Designing a helical binder for a heat shock factor binding protein

The surface covered by this binder was a long helical stretch of a heat shock factor binding protein from Lichtheimiaceae, where greasy side chains alternate with charged and polar ones. The binder was a 93-residue minibinder that laid two helices along it.

Target sequence: MNSPDKSNDSLTSDTSDFATYIDSIVEKLQSKVNNVNTELDTKFEDMNNRIDKLEQTIHSILQQKEKQQEQPNKESDDTTAEEES

Starting binder: MEEEEIKEIVKELRKEAKKNKVKSKEVRTKVLQDMIAEIRRIKEDEDATPEDLKEIVKKSKEVLKFIGKESAYDESVIAIIEKIIDKIEELLS

This is the structural model for those sequences.
Amino acid sequence: MNSPDKSNDSLTSDTSDFATYIDSIVEKLQSKVNNVNTELDTKFEDMNNRIDKLEQTIHSILQQKEKQQEQPNKESDDTTAEEES
Amino acid sequence: MEEEEIKEIVKELRKEAKKNKVKSKEVRTKVLQDMIAEIRRIKEDEDATPEDLKEIVKKSKEVLKFIGKESAYDESVIAIIEKIIDKIEELLS
């Protein structure tokens, strides 16, 4: 018996259903952006950590290289290391 | 490649990664905010028609597709940087 009322009030009676549908679209858009942001933020954080480790490794190598040049001249042998280029 | 040259490359990689992260996030945020603002305007419009709602659905699908394409581009940039990091890690090992 409500078919005529639905026909006359289709925009007003269906407006709450459309509003709910529209709200679900907003949530879907927000969820998509949040998921993308979270996934990319995780990848960037991982890259930043790997870069931090690379910087530490490079620093250690350079520091070790500096010590080796000082140490061979002083400690073990006064003459033997000169031939390698 | 010498260690001092590798140090400079690593410094540039960090700068590029940070720049890409900030710019990309700003674009996604702006696009989302603009779409939500349009949705709210139509939701509050007393003269909104079913055709207006249909257009919002269409535009929302286009925004989702754009966000997907934008994130795929970002992932390709990340993959290139990760390959460079892989190579450097191999050289230093």

All structures and binding outcomes here were computed by a model, not measured. Each trial made one or more replacements in the running best, which at first was the starting binder.

1. Against the running best, I78→W was predicted to leave a far poorer binder. The isoleucine, in the binder's second helix, had rested against target K43, F44 and M47. With tryptophan there, the model could not place the binder reliably. The large ring may not have fitted, though no dependable contacts were available to confirm this.

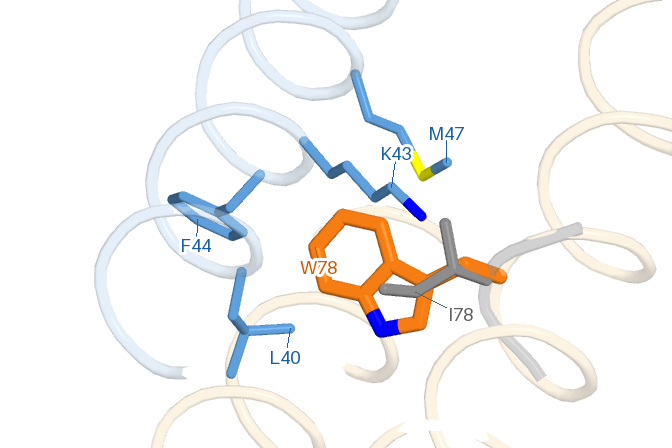
I78→W beside target L40, K43, F44 and M47, with the old side chain gray, the new one orange and target residues blue. Dashes in these pictures mark polar contacts in a single prediction; the description keeps to bonds found in a majority of the models.

2. I36→R was evaluated for its effect on binding, and the computed call was neutral. In the first helix, arginine kept the isoleucine's contact with target V26 and added a hydrogen bond to Q30. Small losses elsewhere may have offset that bond, and the replacement was not kept.

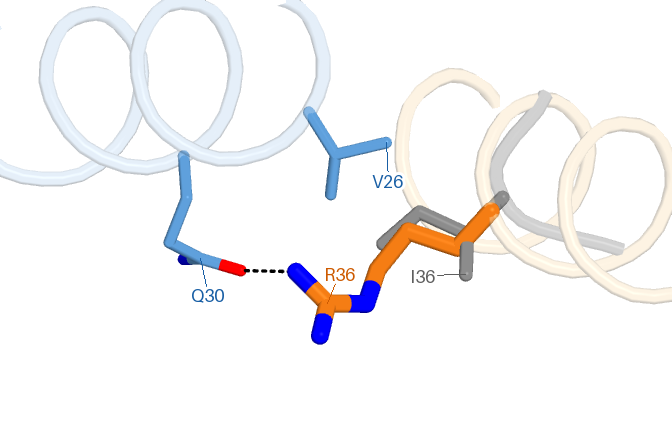
I36→R near target V26 and Q30, with the old binder laid onto the new pose.

3. After K21→R + I85→L, the binder was predicted to bind tighter, and it became the running best. Arginine 21 preserved the lysine's contact with target F44 and added salt bridges to D41 and E45. Leucine 85 stayed against target R50 and I51 but let go of L54. The new charge pairing was an appealing explanation, but neither replacement was tested alone.

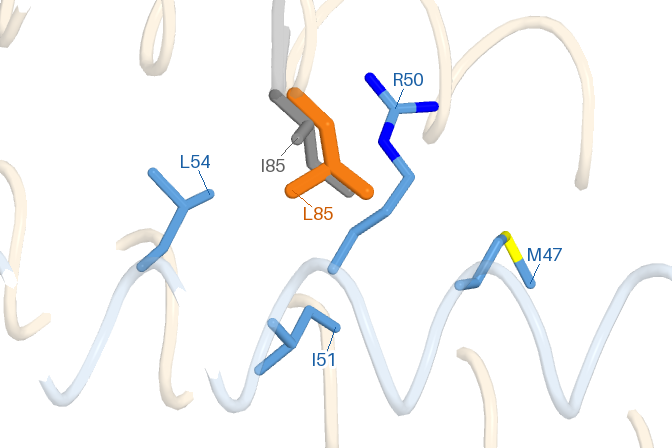
I85→L among target M47, R50, I51 and L54.

4. Introducing K25→E + I67→L was expected to lower binding, and the pair was dropped. Binder K25 had touched target N37 and formed a salt bridge with D41, whereas glutamate set one negative charge beside another. Leucine 67 still met target K32 and V33, so the charge reversal was the likelier cause.

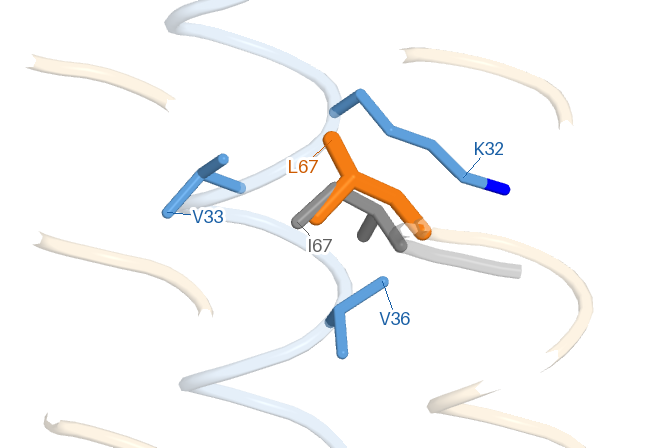
I67→L alongside target K32, V33 and V36.

5. L13→T + K25→R weakened predicted binding and was discarded. Arginine 25 reproduced the lysine's contacts with target N37 and D41, while threonine 13 lost only the leucine's faint brush with I51. These contacts did not explain the decline. Threonine is less suited to a helix than leucine, but its effect was not isolated.

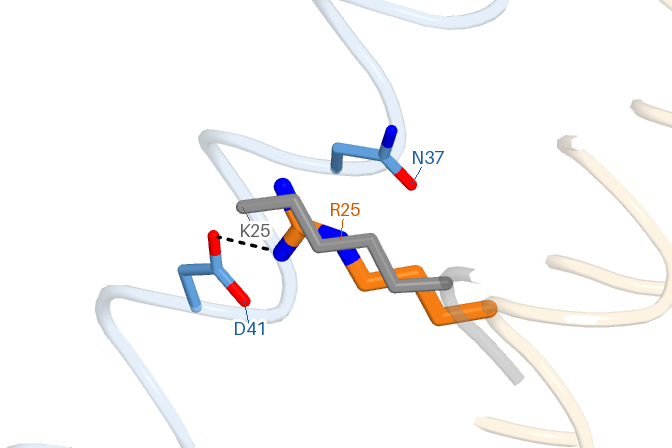
K25→R facing target N37 and D41.

6. The prediction for E4→R was affinity-neutral. Near the start of the binder, glutamate had leaned on target L62, and arginine only grazed it. Reversing this charge made no new salt bridge, and the running best stayed as it was.

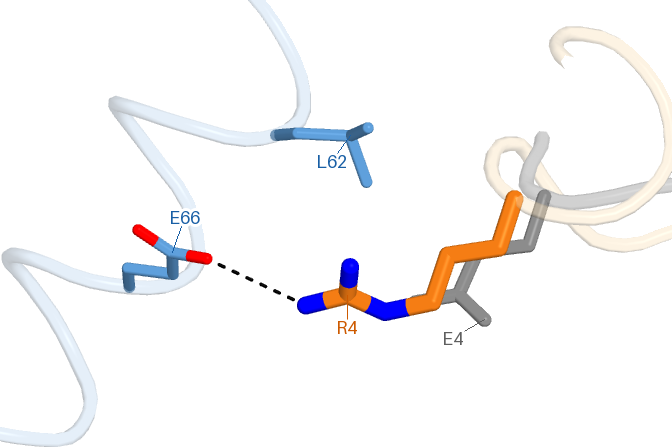
E4→R near target L62 and E66.

7. Compared with the running best, K7→R + R14→W gave a poorer binder in the model and was set aside. Arginine 7 kept the contact with target I58 and gained a salt bridge to E55. Tryptophan 14 retained the hydrogen bond to target N48 and spread over F44, M47 and I51, but gave up the salt bridges to D52 and E55. Binder E4 and I6 also lost contacts. The extra greasy contact apparently did not cover these losses.

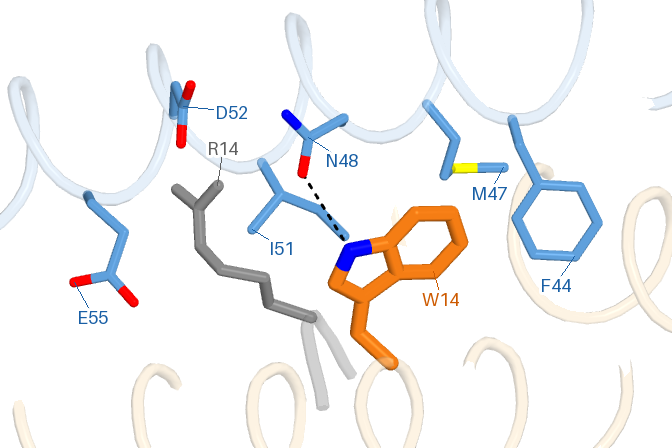
R14→W with target F44, M47, N48, I51, D52 and E55.

8. For V57→F, the predicted effect on binding was neutral. The valine had sat against target Y21, and the larger phenylalanine made only glancing contact with it. Bringing two aromatic residues together did not yield a snug ring pairing, so valine stayed.

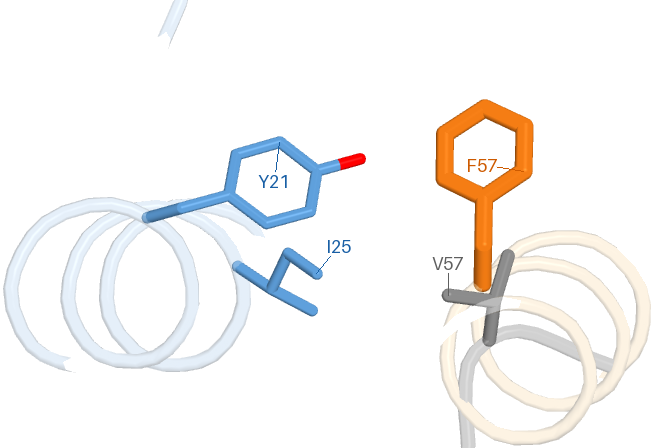
V57→F next to target Y21 and I25.

9. After R14→P, the binder was expected to bind much more loosely, and arginine was retained. Proline still touched target I51 but lost the hydrogen bond to N48 and the salt bridges to D52 and E55. It also lacks the backbone NH that a helix needs, so strain in the first helix may have compounded the lost polar contacts.

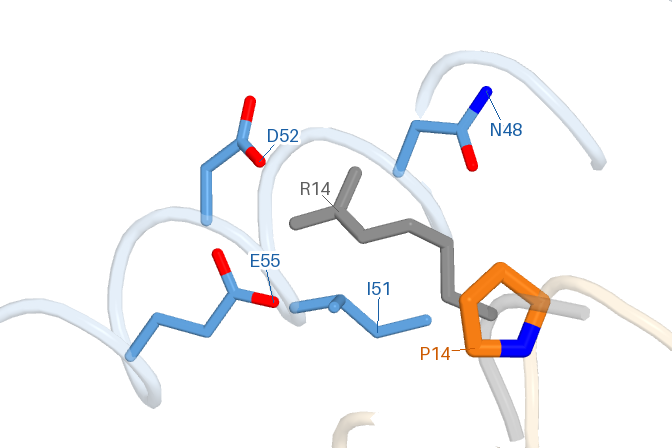
R14→P opposite target N48, I51, D52 and E55.

10. Introducing E3→L was predicted to leave binding intact. Leucine kept the contacts with target I61 and L62 and reached I58, while the glutamate's salt bridge to K65 disappeared. This looked like an even trade of charge pairing for hydrophobic contact, and it was not adopted.

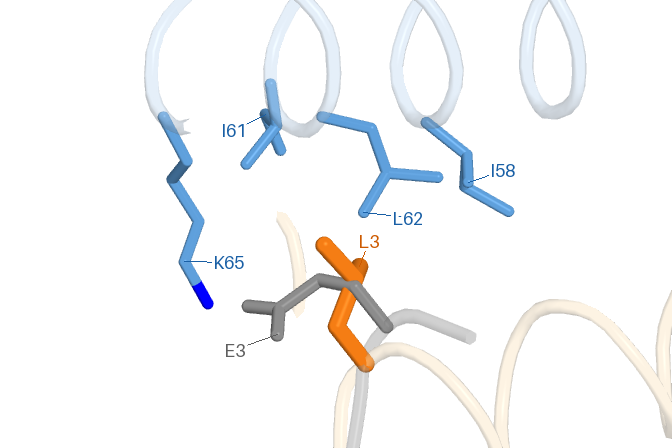
E3→L by target I58, I61, L62 and K65.

11. G68→A + K69→D left modelled binding essentially unchanged and was not carried forward. Binder G68 had only skimmed target K32, and K69 had no lasting contact. Neither new residue engaged the target, which fitted the lack of effect.

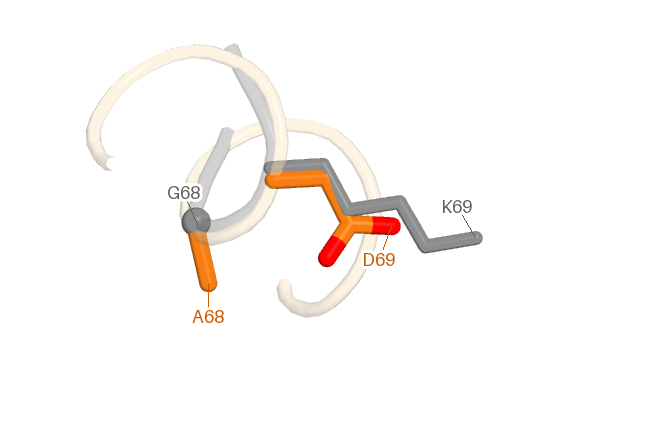
G68→A + K69→D, with no target residue close enough to be drawn.

12. K25→A + E89→L was predicted to be strongly affinity-reducing and was rejected. Alanine 25 was too short to reach target N37 or D41. Leucine 89 held on to target L54 but could not replace the glutamate's salt bridge to R50. With charge pairing removed at both sites, this trial could not say which loss mattered more.

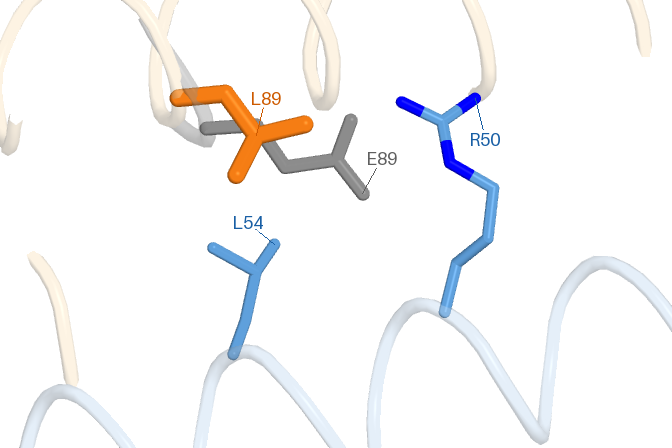
E89→L beside target R50 and L54.

13. Set against the running best, I39→M gave a comparable binder by prediction. Flexible methionine kept the isoleucine's contacts with target I22 and V26 and extended to I25. Either hydrophobic side chain seemed to suit this greasy patch, and isoleucine remained.

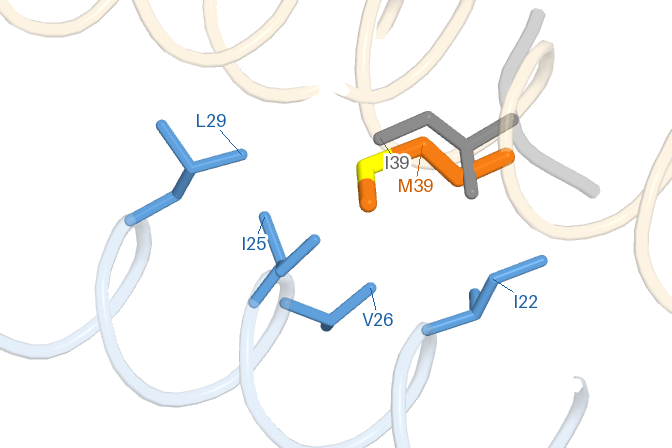
I39→M near target I22, I25, V26 and L29.

14. E89→T also received a neutral computed call and was not kept. Threonine hardly reached target R50 or L54, but binder E82 formed a salt bridge with R50 and binder L85 met L54, perhaps compensating. That E89 could be spared pointed toward K25→A as the costlier half of trial 12, although leucine and threonine need not behave alike.

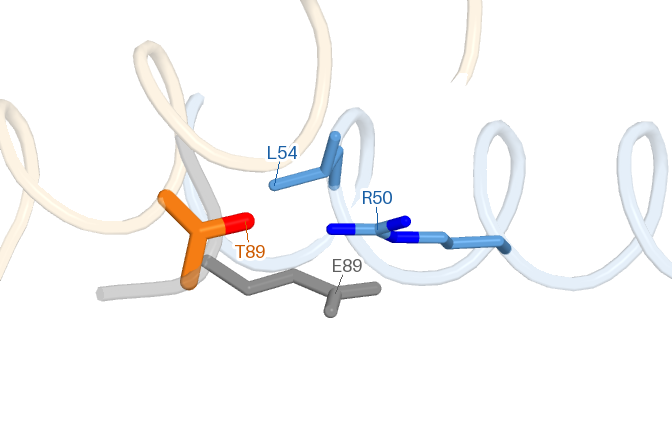
E89→T beside target R50 and L54.

15. After D74→I, the binder likely bound tighter according to the model, and it became the running best. The aspartate had placed a negative charge against hydrophobic target L40. Isoleucine kept that contact and added F44, and neighboring binder E75 also came against L40. Covering a greasy patch with a nonpolar side chain, and no longer holding a charge there, probably explained the gain.

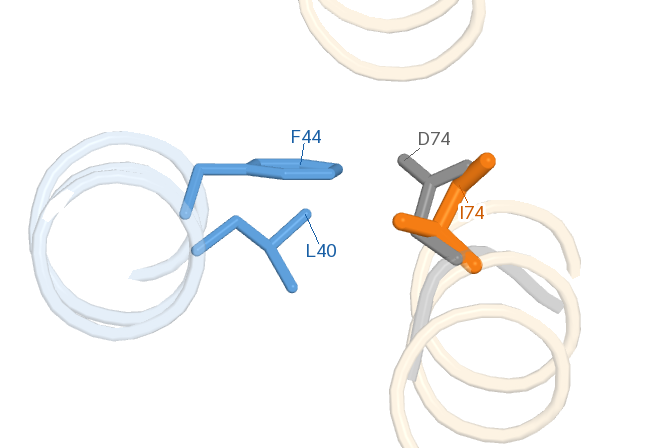
D74→I at target L40 and F44, with the old binder laid onto the new pose.

16. Introducing E75→L was expected to leave binding about where it was. Both side chains touched target L40 and K43. Leucine removed a possible repulsion with target E39 but also the salt bridge to K43, and the two effects may have cancelled. Glutamate stayed.

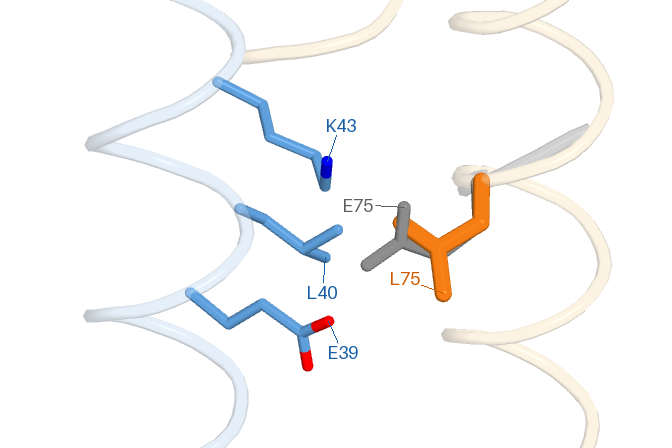
E75→L among target E39, L40 and K43.

17. I67→Y weakened computed binding and was dropped. Isoleucine had nestled against target K32, V33 and V36, whereas tyrosine lost K32. Binder R21, R28 and L32 each shed a contact too, suggesting that the bulky ring disturbed the fit beyond its own site.

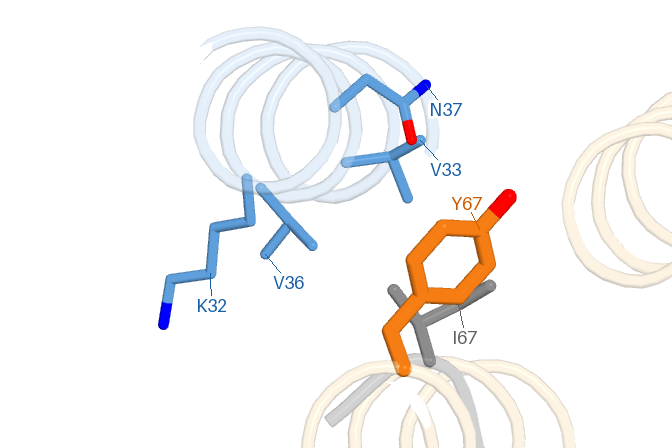
I67→Y with target K32, V33, V36 and N37.

18. The forecast for M35→L was affinity-neutral. Leucine made firmer contact with target L29 than methionine had, but binder V63 lost its contact with that same residue. Other contacts came and went with no clear net benefit, so the replacement was not kept.

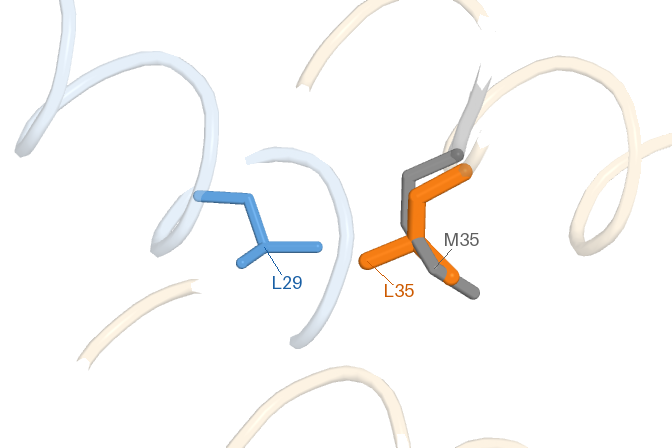
M35→L next to target L29.

The best design overall came from trial 15 and carried K21→R + I85→L + D74→I. It was predicted to bind far better than the starting binder, with a confidently modelled interface.

Final binder: MEEEEIKEIVKELRKEAKKNRVKSKEVRTKVLQDMIAEIRRIKEDEDATPEDLKEIVKKSKEVLKFIGKESAYIESVIAIIEKILDKIEELLS

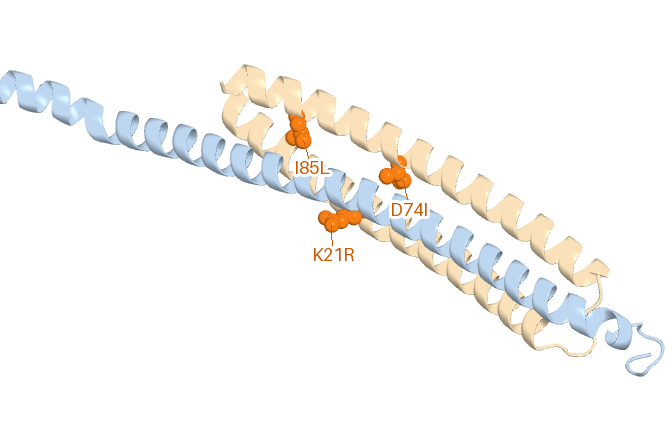
The whole final complex, with the target pale blue, the binder pale orange and the side chains that differ from the start as orange spheres.

For this target, the predictions favored medium-sized aliphatic side chains along the hydrophobic stripe. Binder I74 and I78 covered the patch of target L40, F44 and M47, binder I67 met V33 and V36, and binder L85 met M47 and I51. Binder L32, L53, L64 and L92 extended that cover, though they were never varied.

Beside the stripe, the predictions favored long, positively charged side chains facing the target's acids: binder R14 toward D52 and E55, R21 toward D41 and E45, and K25 toward D41. The evidence for positions 21 and 25 came only from paired replacements, and arginine was not shown to be a safe substitute for K25. Binder positions 3, 4, 35, 36, 39, 57, 68, 69, 75 and 89 each tolerated a change without predicted gain.

The choices to avoid, by these predictions, were bulky aromatics at binder positions 67 and 78, proline at 14, aspartate at 74 and, probably, any loss of positive charge at 14 or 25.